Nanobody edits against a bacterial YciI family protein

The starting design was a 119-residue nanobody modelled against one face of a bacterial YciI family protein, where a helix lies beside a strand. All structures and outcomes here are computer predictions, and none was measured. Residues are numbered sequentially along each chain, without an antibody numbering scheme.

Target sequence: MQFMLLIHGDERISNAATPPDATVMSPAYTAYNAALVKSGAMIAGSRLRPTSDATSVRIRNGRTEVLNGPYAETKEQFGGYYLIEAPDLDAAMDWATKCPATQTGTIEVRPVVAN

Starting nanobody: QVQLVESGGGLVQAGGTLKLSCAASGSTSSIYNMAWYRQAPGKQRELVASIFSTGEINYADSVKGRFTISKDNAENTLYLRMNSLKPEDTAVYYCKAITLRDYRWRAYWGQGTQVTVSS

Predicted complex (target, then binder):
Amino acid sequence: MQFMLLIHGDERISNAATPPDATVMSPAYTAYNAALVKSGAMIAGSRLRPTSDATSVRIRNGRTEVLNGPYAETKEQFGGYYLIEAPDLDAAMDWATKCPATQTGTIEVRPVVAN
Amino acid sequence: QVQLVESGGGLVQAGGTLKLSCAASGSTSSIYNMAWYRQAPGKQRELVASIFSTGEINYADSVKGRFTISKDNAENTLYLRMNSLKPEDTAVYYCKAITLRDYRWRAYWGQGTQVTVSS
């Protein structure tokens, strides 16, 4: 089964610890990513740029509406994700709890619709 | 983008030896890990061996001591030397690469090569 690990956090804290333009990952993330790859669970993942780089779009009554910034204004912002292969939700939750992001933010674990 | 092409599969008698190759092309400088997987008929795909860009190597318990993974970094070619082959090693063998670039992770797969071990 595939699961999304949706990483939410206070980007003031995240950007201070690891700037978005940094070329080197933290030791904790380095170890976590190696564990994901070694287990075969890693499918994809990415860190997102800051919410100041976001643009939102929608169509209402035939009109395109564009907003600079993120769609949702929240205490914790969506900042990255993993797509993982795990046998069940318990295994996916185990990966989520090991992620360094749980110390400063929240990971939403969401099953991907099966093919 | 990374493309993977496996070769070296075939029919071999039990106890025999084969060497699989996987040529990687494209954006190969971002390769973080390469691995061999196999899938026997009616079974799930399983990890056989992997090698990290750091040189760390991992094997499945079922192949330890019989199989050797290696990578030629100059040619971007992954190898699997399979010794003491058994009928249960019969499978399609797939090459996998994981890339990392600017916090972006992606997995790529080859098309596979058939290995058949006769008793």

The binder's CDR3 loop ran along the target strand, with Y103, W105 and A107 making backbone hydrogen bonds to target R47, G45 and I43 respectively. The W105 side chain spread over target M25, N33, V37, M42, A44 and G45. On the helix, target V37 was surrounded by binder Y32 and N33 from CDR1, F52 from CDR2 and I98 from CDR3, while binder N58 hydrogen-bonded to target K38. Each round edited the best design so far, called the reference, and was compared with it.

Round 1 introduced I98Y and Y103N, and the predicted effect was strongly unfavorable for binding. Binder I98 had rested against target V37 and M42, and Y103 against M25 and R47. The variant could not be placed reliably on the target. Tyrosine may have been too bulky at 98, or asparagine too polar at 103, but the pair could not be separated.

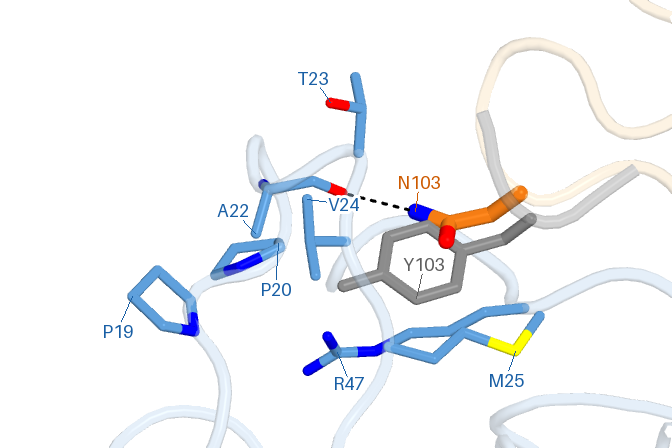
Y103N near target A22, M25 and R47, with the old side chain in gray, the new one in orange and target residues in blue. These views use one predicted model apiece and draw its polar contacts as dashes; only those that persist from model to model count as bonds in the text.

In round 2, following L100S and Y103L, predicted affinity was maintained. Serine gave up binder L100's contact with target M25. Leucine at 103 lost the tyrosine's hydrogen bond to the target A22 backbone, but lay against V24, M25 and R47 and kept the backbone bond to R47. Neither original side chain appeared essential.

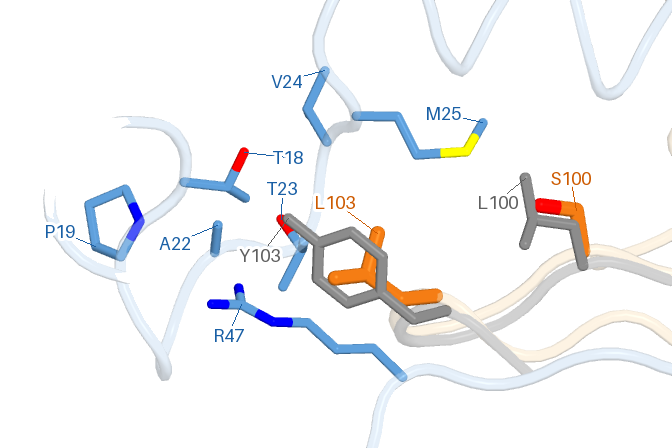
Y103L and L100S near target A22, V24, M25 and R47.

In round 3, R106K kept predicted binding steady. This CDR3 arginine had only grazed target I43, A44, G45 and Y81, and lysine still brushed I43 and A44. The edit preserved a long, positive side chain at a lightly engaged position.

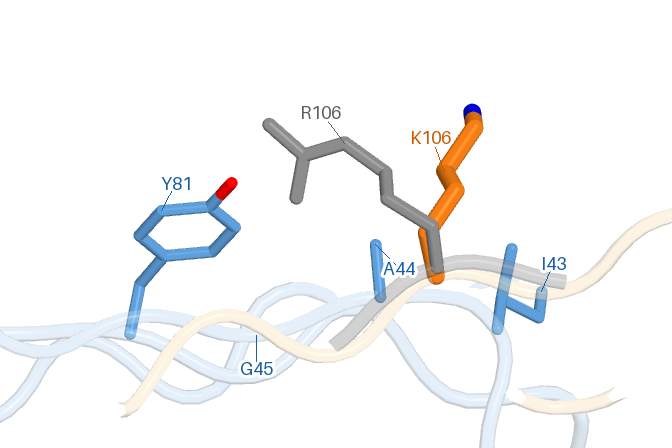
R106K beside target I43, A44, G45 and Y81.

The F52L variant of round 4 was predicted to bind far less tightly than the reference. Binder F52 had covered A34, V37 and K38 on the target helix, and with leucine no dependable binding position emerged. Leucine is also hydrophobic, so the ring's size and flat shape probably mattered.

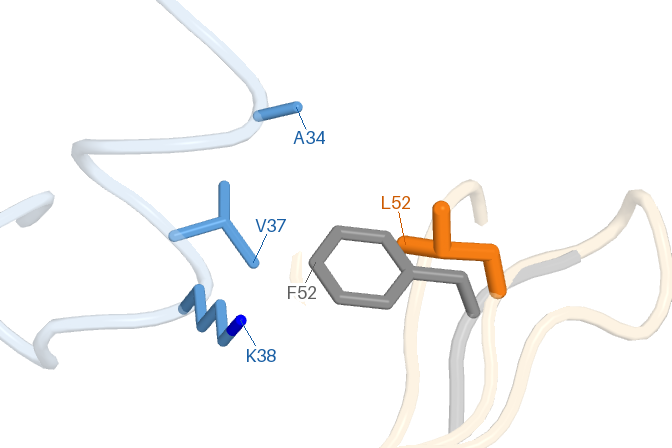
F52L facing target A34, V37 and K38.

Round 5's Y103H variant was modelled as about as good a binder as the reference. Histidine kept the hydrogen bond to the target A22 backbone and the contact with R47, though both it and binder L100 lost touch with M25. Position 103 evidently had some latitude.

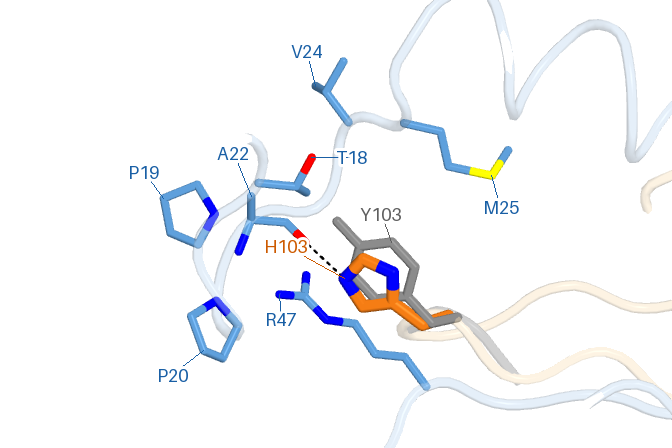
Y103H near target A22, M25 and R47.

With Y32G in round 6, predicted affinity sank far below the reference. Binder Y32 had leaned on target V37, and the glycine variant had no trustworthy placement. Removing the ring probably uncovered the valine, and glycine may also have loosened CDR1.

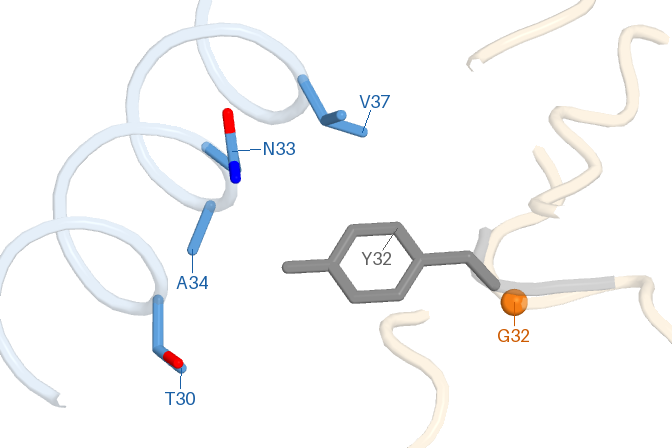
Y32G, laid onto the earlier design's pose, near target N33, A34 and V37.

Round 7 introduced W105I, with a predicted effect that was neutral for binding. Isoleucine kept the contacts with target M42 and G45, including the backbone bond, but no longer reached M25, N33, V37 or A44. Binder I98 and L100 also lost contacts, while binder K96 gained a hydrogen bond to the target M42 backbone. That bond may have compensated, or the tryptophan's broad footprint may have contributed less than its size suggested.

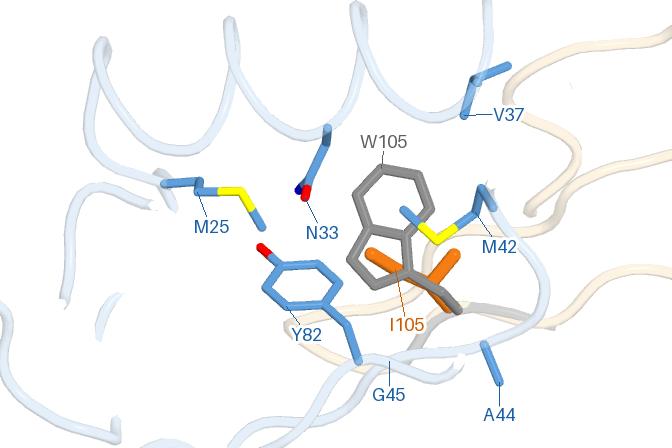
W105I among target M25, N33, V37, M42 and G45.

In round 8, following F52L and K96H, predicted affinity decreased sharply. Binder K96, in CDR3, had been only lightly in touch with target G40 and M42, and the variant found no settled position. F52L had done as much alone, so histidine offered no rescue and its own effect remained unknown.

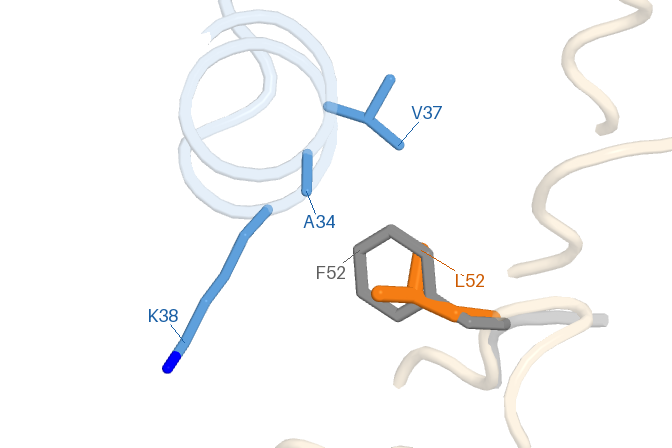
F52L, laid onto the earlier design's pose, beside target A34, V37 and K38.

In round 9, D102Y and W105Y together raised predicted binding, and both were carried forward. Binder D102 had made no lasting contact, whereas tyrosine there skimmed target M25. Y105 gave up side-chain packing near the strand but kept the G45 backbone bond, stayed against M25, N33, V37 and M42, and added a hydrogen bond to target N33. Binder Y103 lost its backbone bond to R47. A ring tipped with a hydroxyl plausibly suited this hydrophobic patch with a polar edge, although either edit could have produced the gain.

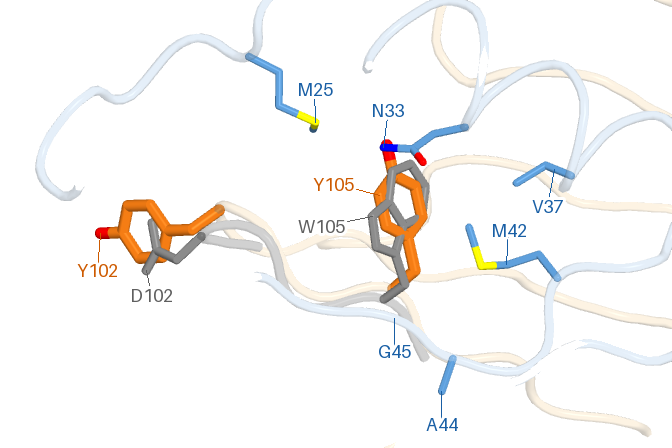
W105Y and D102Y near target M25, N33, V37 and M42.

The R104E and Y105W variant of round 10 was predicted to bind less tightly than the reference. Binder R104 had lain against target S46, which glutamate only grazed. Tryptophan regained A44 but lacked the hydrogen bond to target N33. Either loss, or the charge reversal at 104, could have been responsible.

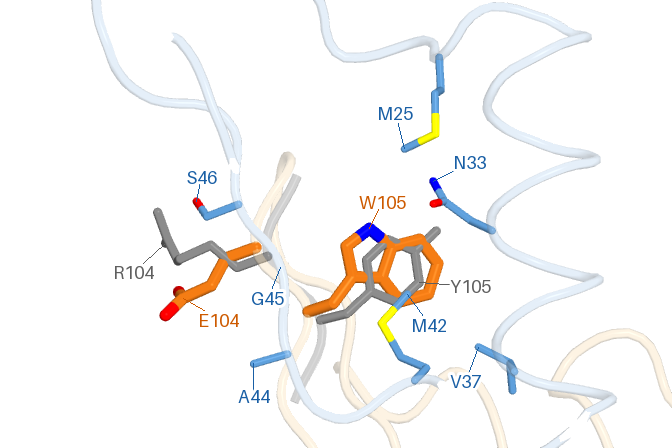
Y105W and R104E near target N33, A44, G45 and S46.

Round 11's variant, carrying N33M and R106W, was modelled as a worse binder than the reference. Methionine at binder position 33 met target V37 just as asparagine had, and tryptophan at 106 made fuller contact with A44 than arginine. The contacts did not explain the decline or show which edit caused it.

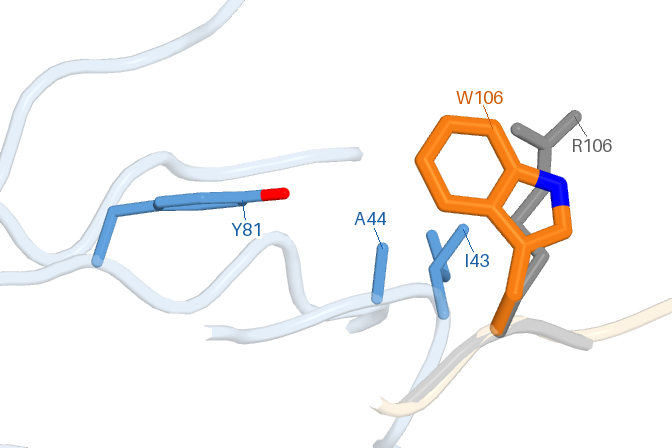
R106W beside target I43, A44 and Y81.

With Y32G in round 12, predicted affinity fell far below the reference. The ring against target V37 was gone, and again the complex could not be modelled with confidence. The improved CDR3 apparently could not make up for it.

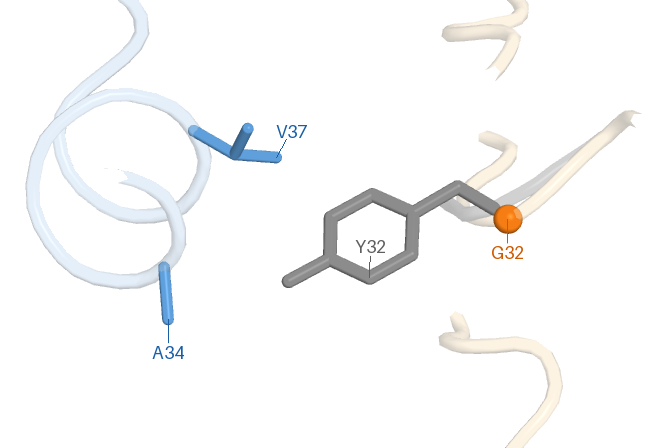
Y32G near target A34 and V37.

Round 13 introduced F52Y and N58S, and the predicted effect was strongly unfavorable for binding. Both CDR2 residues had touched target K38, with N58 supplying a hydrogen bond, and no reliable arrangement remained. The added hydroxyl may have fitted poorly against the helix, or serine may have been too short to reach the lysine.

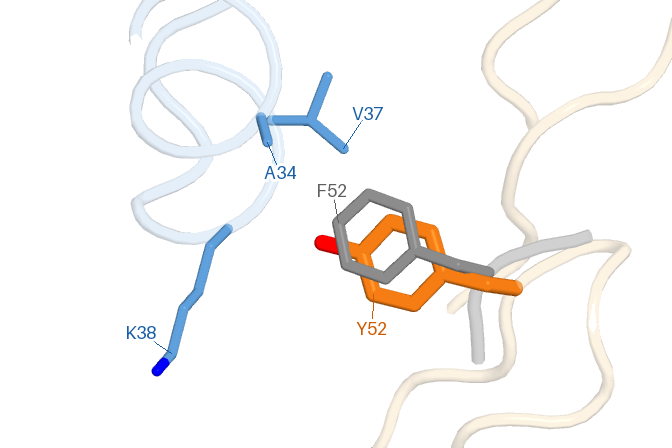
F52Y facing target A34, V37 and K38.

In round 14, following R106Q, predicted affinity increased, and the edit was kept. Glutamine brushed target I43 and A44 much as arginine had, and binder L100 lost its contact with M25, so the contacts offered no explanation. Since lysine had changed little, removing the positive charge may have helped, although uncharged tryptophan had brought no gain alongside N33M.

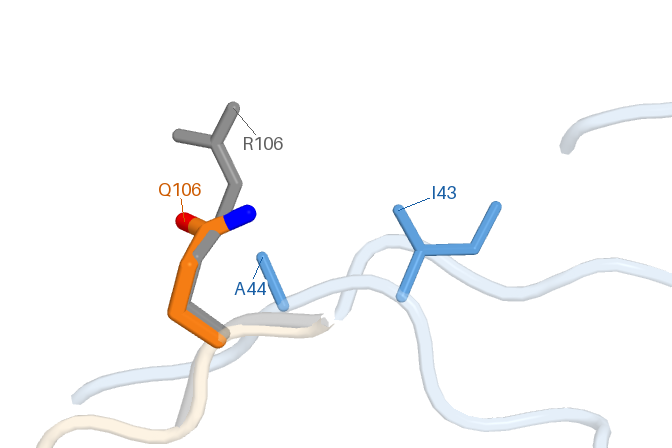
R106Q beside target I43 and A44.

In round 15, R104E and Y105W lowered predicted binding. As before, glutamate weakened the contact with target S46, and tryptophan traded the hydrogen bond to target N33 for packing near the strand. The result held on this new reference but still did not separate the edits.

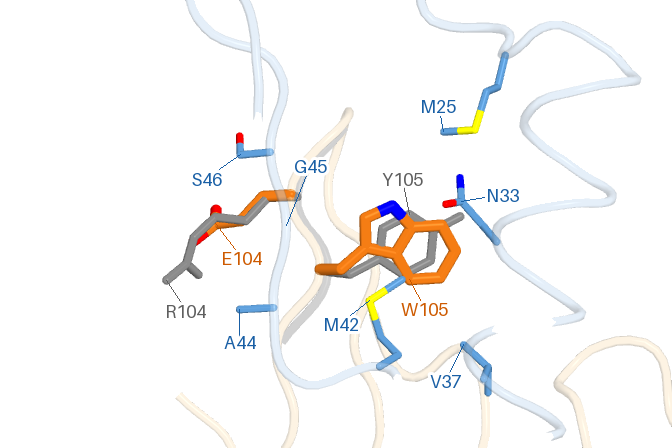
Y105W and R104E near target N33, M42, G45 and S46.

The N33Y variant of round 16 was predicted to bind more tightly and became the reference. Tyrosine kept the CDR1 contact with target V37, probably covering it better than asparagine. Elsewhere, binder E56 formed a salt bridge with target K38, N58 stopped lying against that lysine, and L100 returned to M25. Part of the benefit may therefore have come from a shift in how the binder sat.

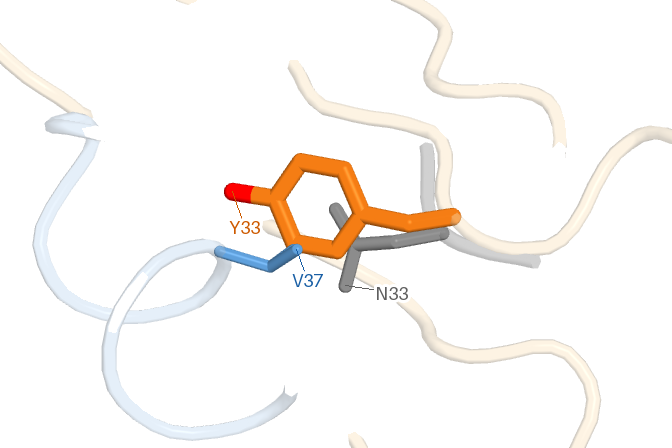
Binder edit N33Y beside target V37.

Round 17's variant, carrying S53N and R101L, was modelled as about as good a binder as the reference. Neither position, in CDR2 and CDR3 respectively, held a contact with the target before or after, which probably explained the tolerance.

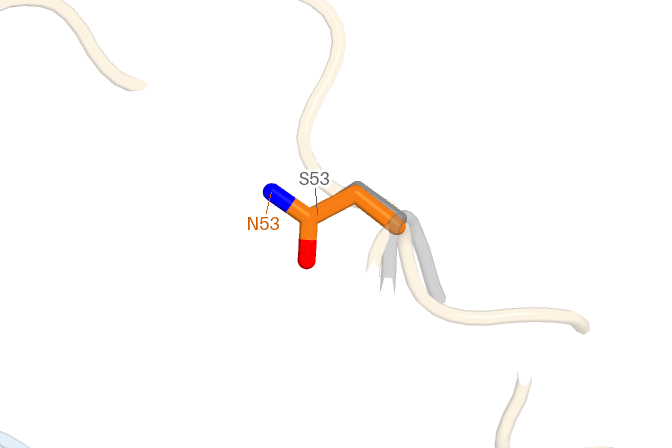
S53N, with no target residue close enough to be drawn.

With L100V in round 18, predicted affinity stayed level with the reference. The shorter side chain no longer reached target M25, and binder Y105 also lost touch with it. As with the earlier serine, the leucine's contact seemed dispensable.

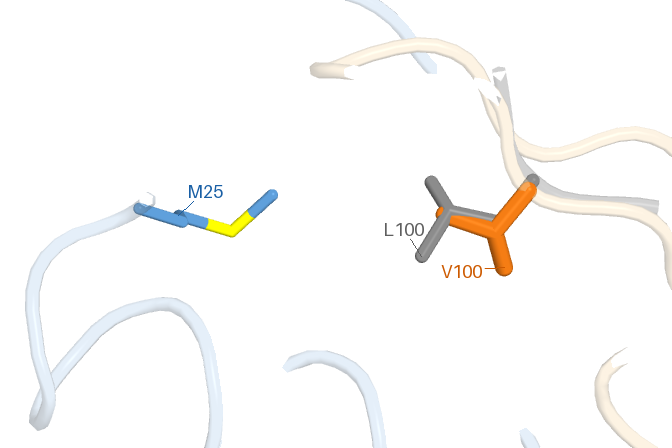
L100V near target M25.

Round 19 introduced L100V and Y103T, and the predicted effect was favorable for binding, so both were kept. Valine again made no lasting contact. Threonine gave up the tyrosine's hydrogen bond to the target A22 backbone, stayed against M25 and R47, and hydrogen-bonded to S46 and the R47 backbone. Binder I98 lost its contact with M42, and Y105 its hydrogen bond to target N33. Because L100V alone had been neutral, the gain pointed to Y103T, whose short, branched side chain and hydroxyl plausibly suited the strand edge.

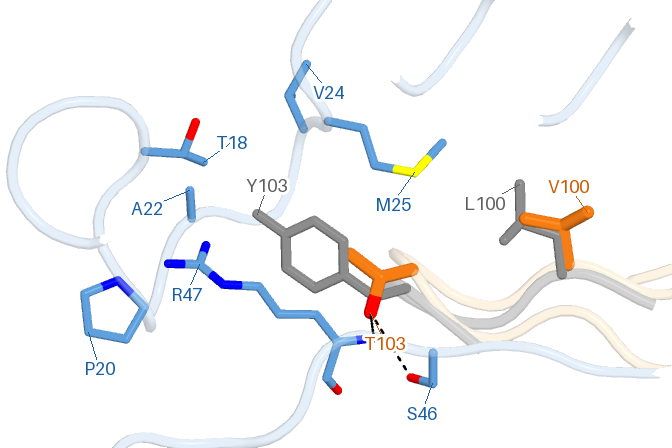
Y103T and L100V near target A22, M25, S46 and R47.

The best design overall carried N33Y, L100V, D102Y, Y103T, W105Y and R106Q. It was predicted to bind far better than the starting design, with a confidently modelled interface.

Final nanobody: QVQLVESGGGLVQAGGTLKLSCAASGSTSSIYYMAWYRQAPGKQRELVASIFSTGEINYADSVKGRFTISKDNAENTLYLRMNSLKPEDTAVYYCKAITVRYTRYQAYWGQGTQVTVSS

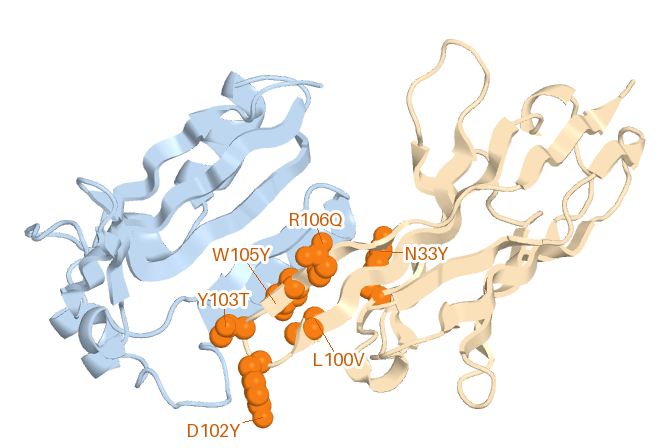
The whole final complex, with the target in pale blue, the binder in pale orange and side chains that differ from the start as orange spheres.

On the target helix, the predictions favored a hydrophobic cluster around V37, built from binder Y32, Y33, F52 and I98, with the acidic E56 meeting target K38. Along the strand, they favored keeping the backbone bonds from binder positions 105 and 107 to target G45 and I43, a small hydroxyl-bearing threonine at 103 beside S46 and R47, and glutamine over a positive side chain at 106. Tyrosines at binder 102 and 105 were favored as a pair, ending against target T23 and the M25, V37 and M42 patch respectively, while binder R104 lay against S46. Binder positions 53, 100 and 101 tolerated the changes tried. The clearest things to avoid were losing the ring at binder 32 or 52. The pairs I98Y with Y103N, F52Y with N58S, R104E with Y105W, and N33M with R106W were also disfavored, though no single edit within them could be blamed.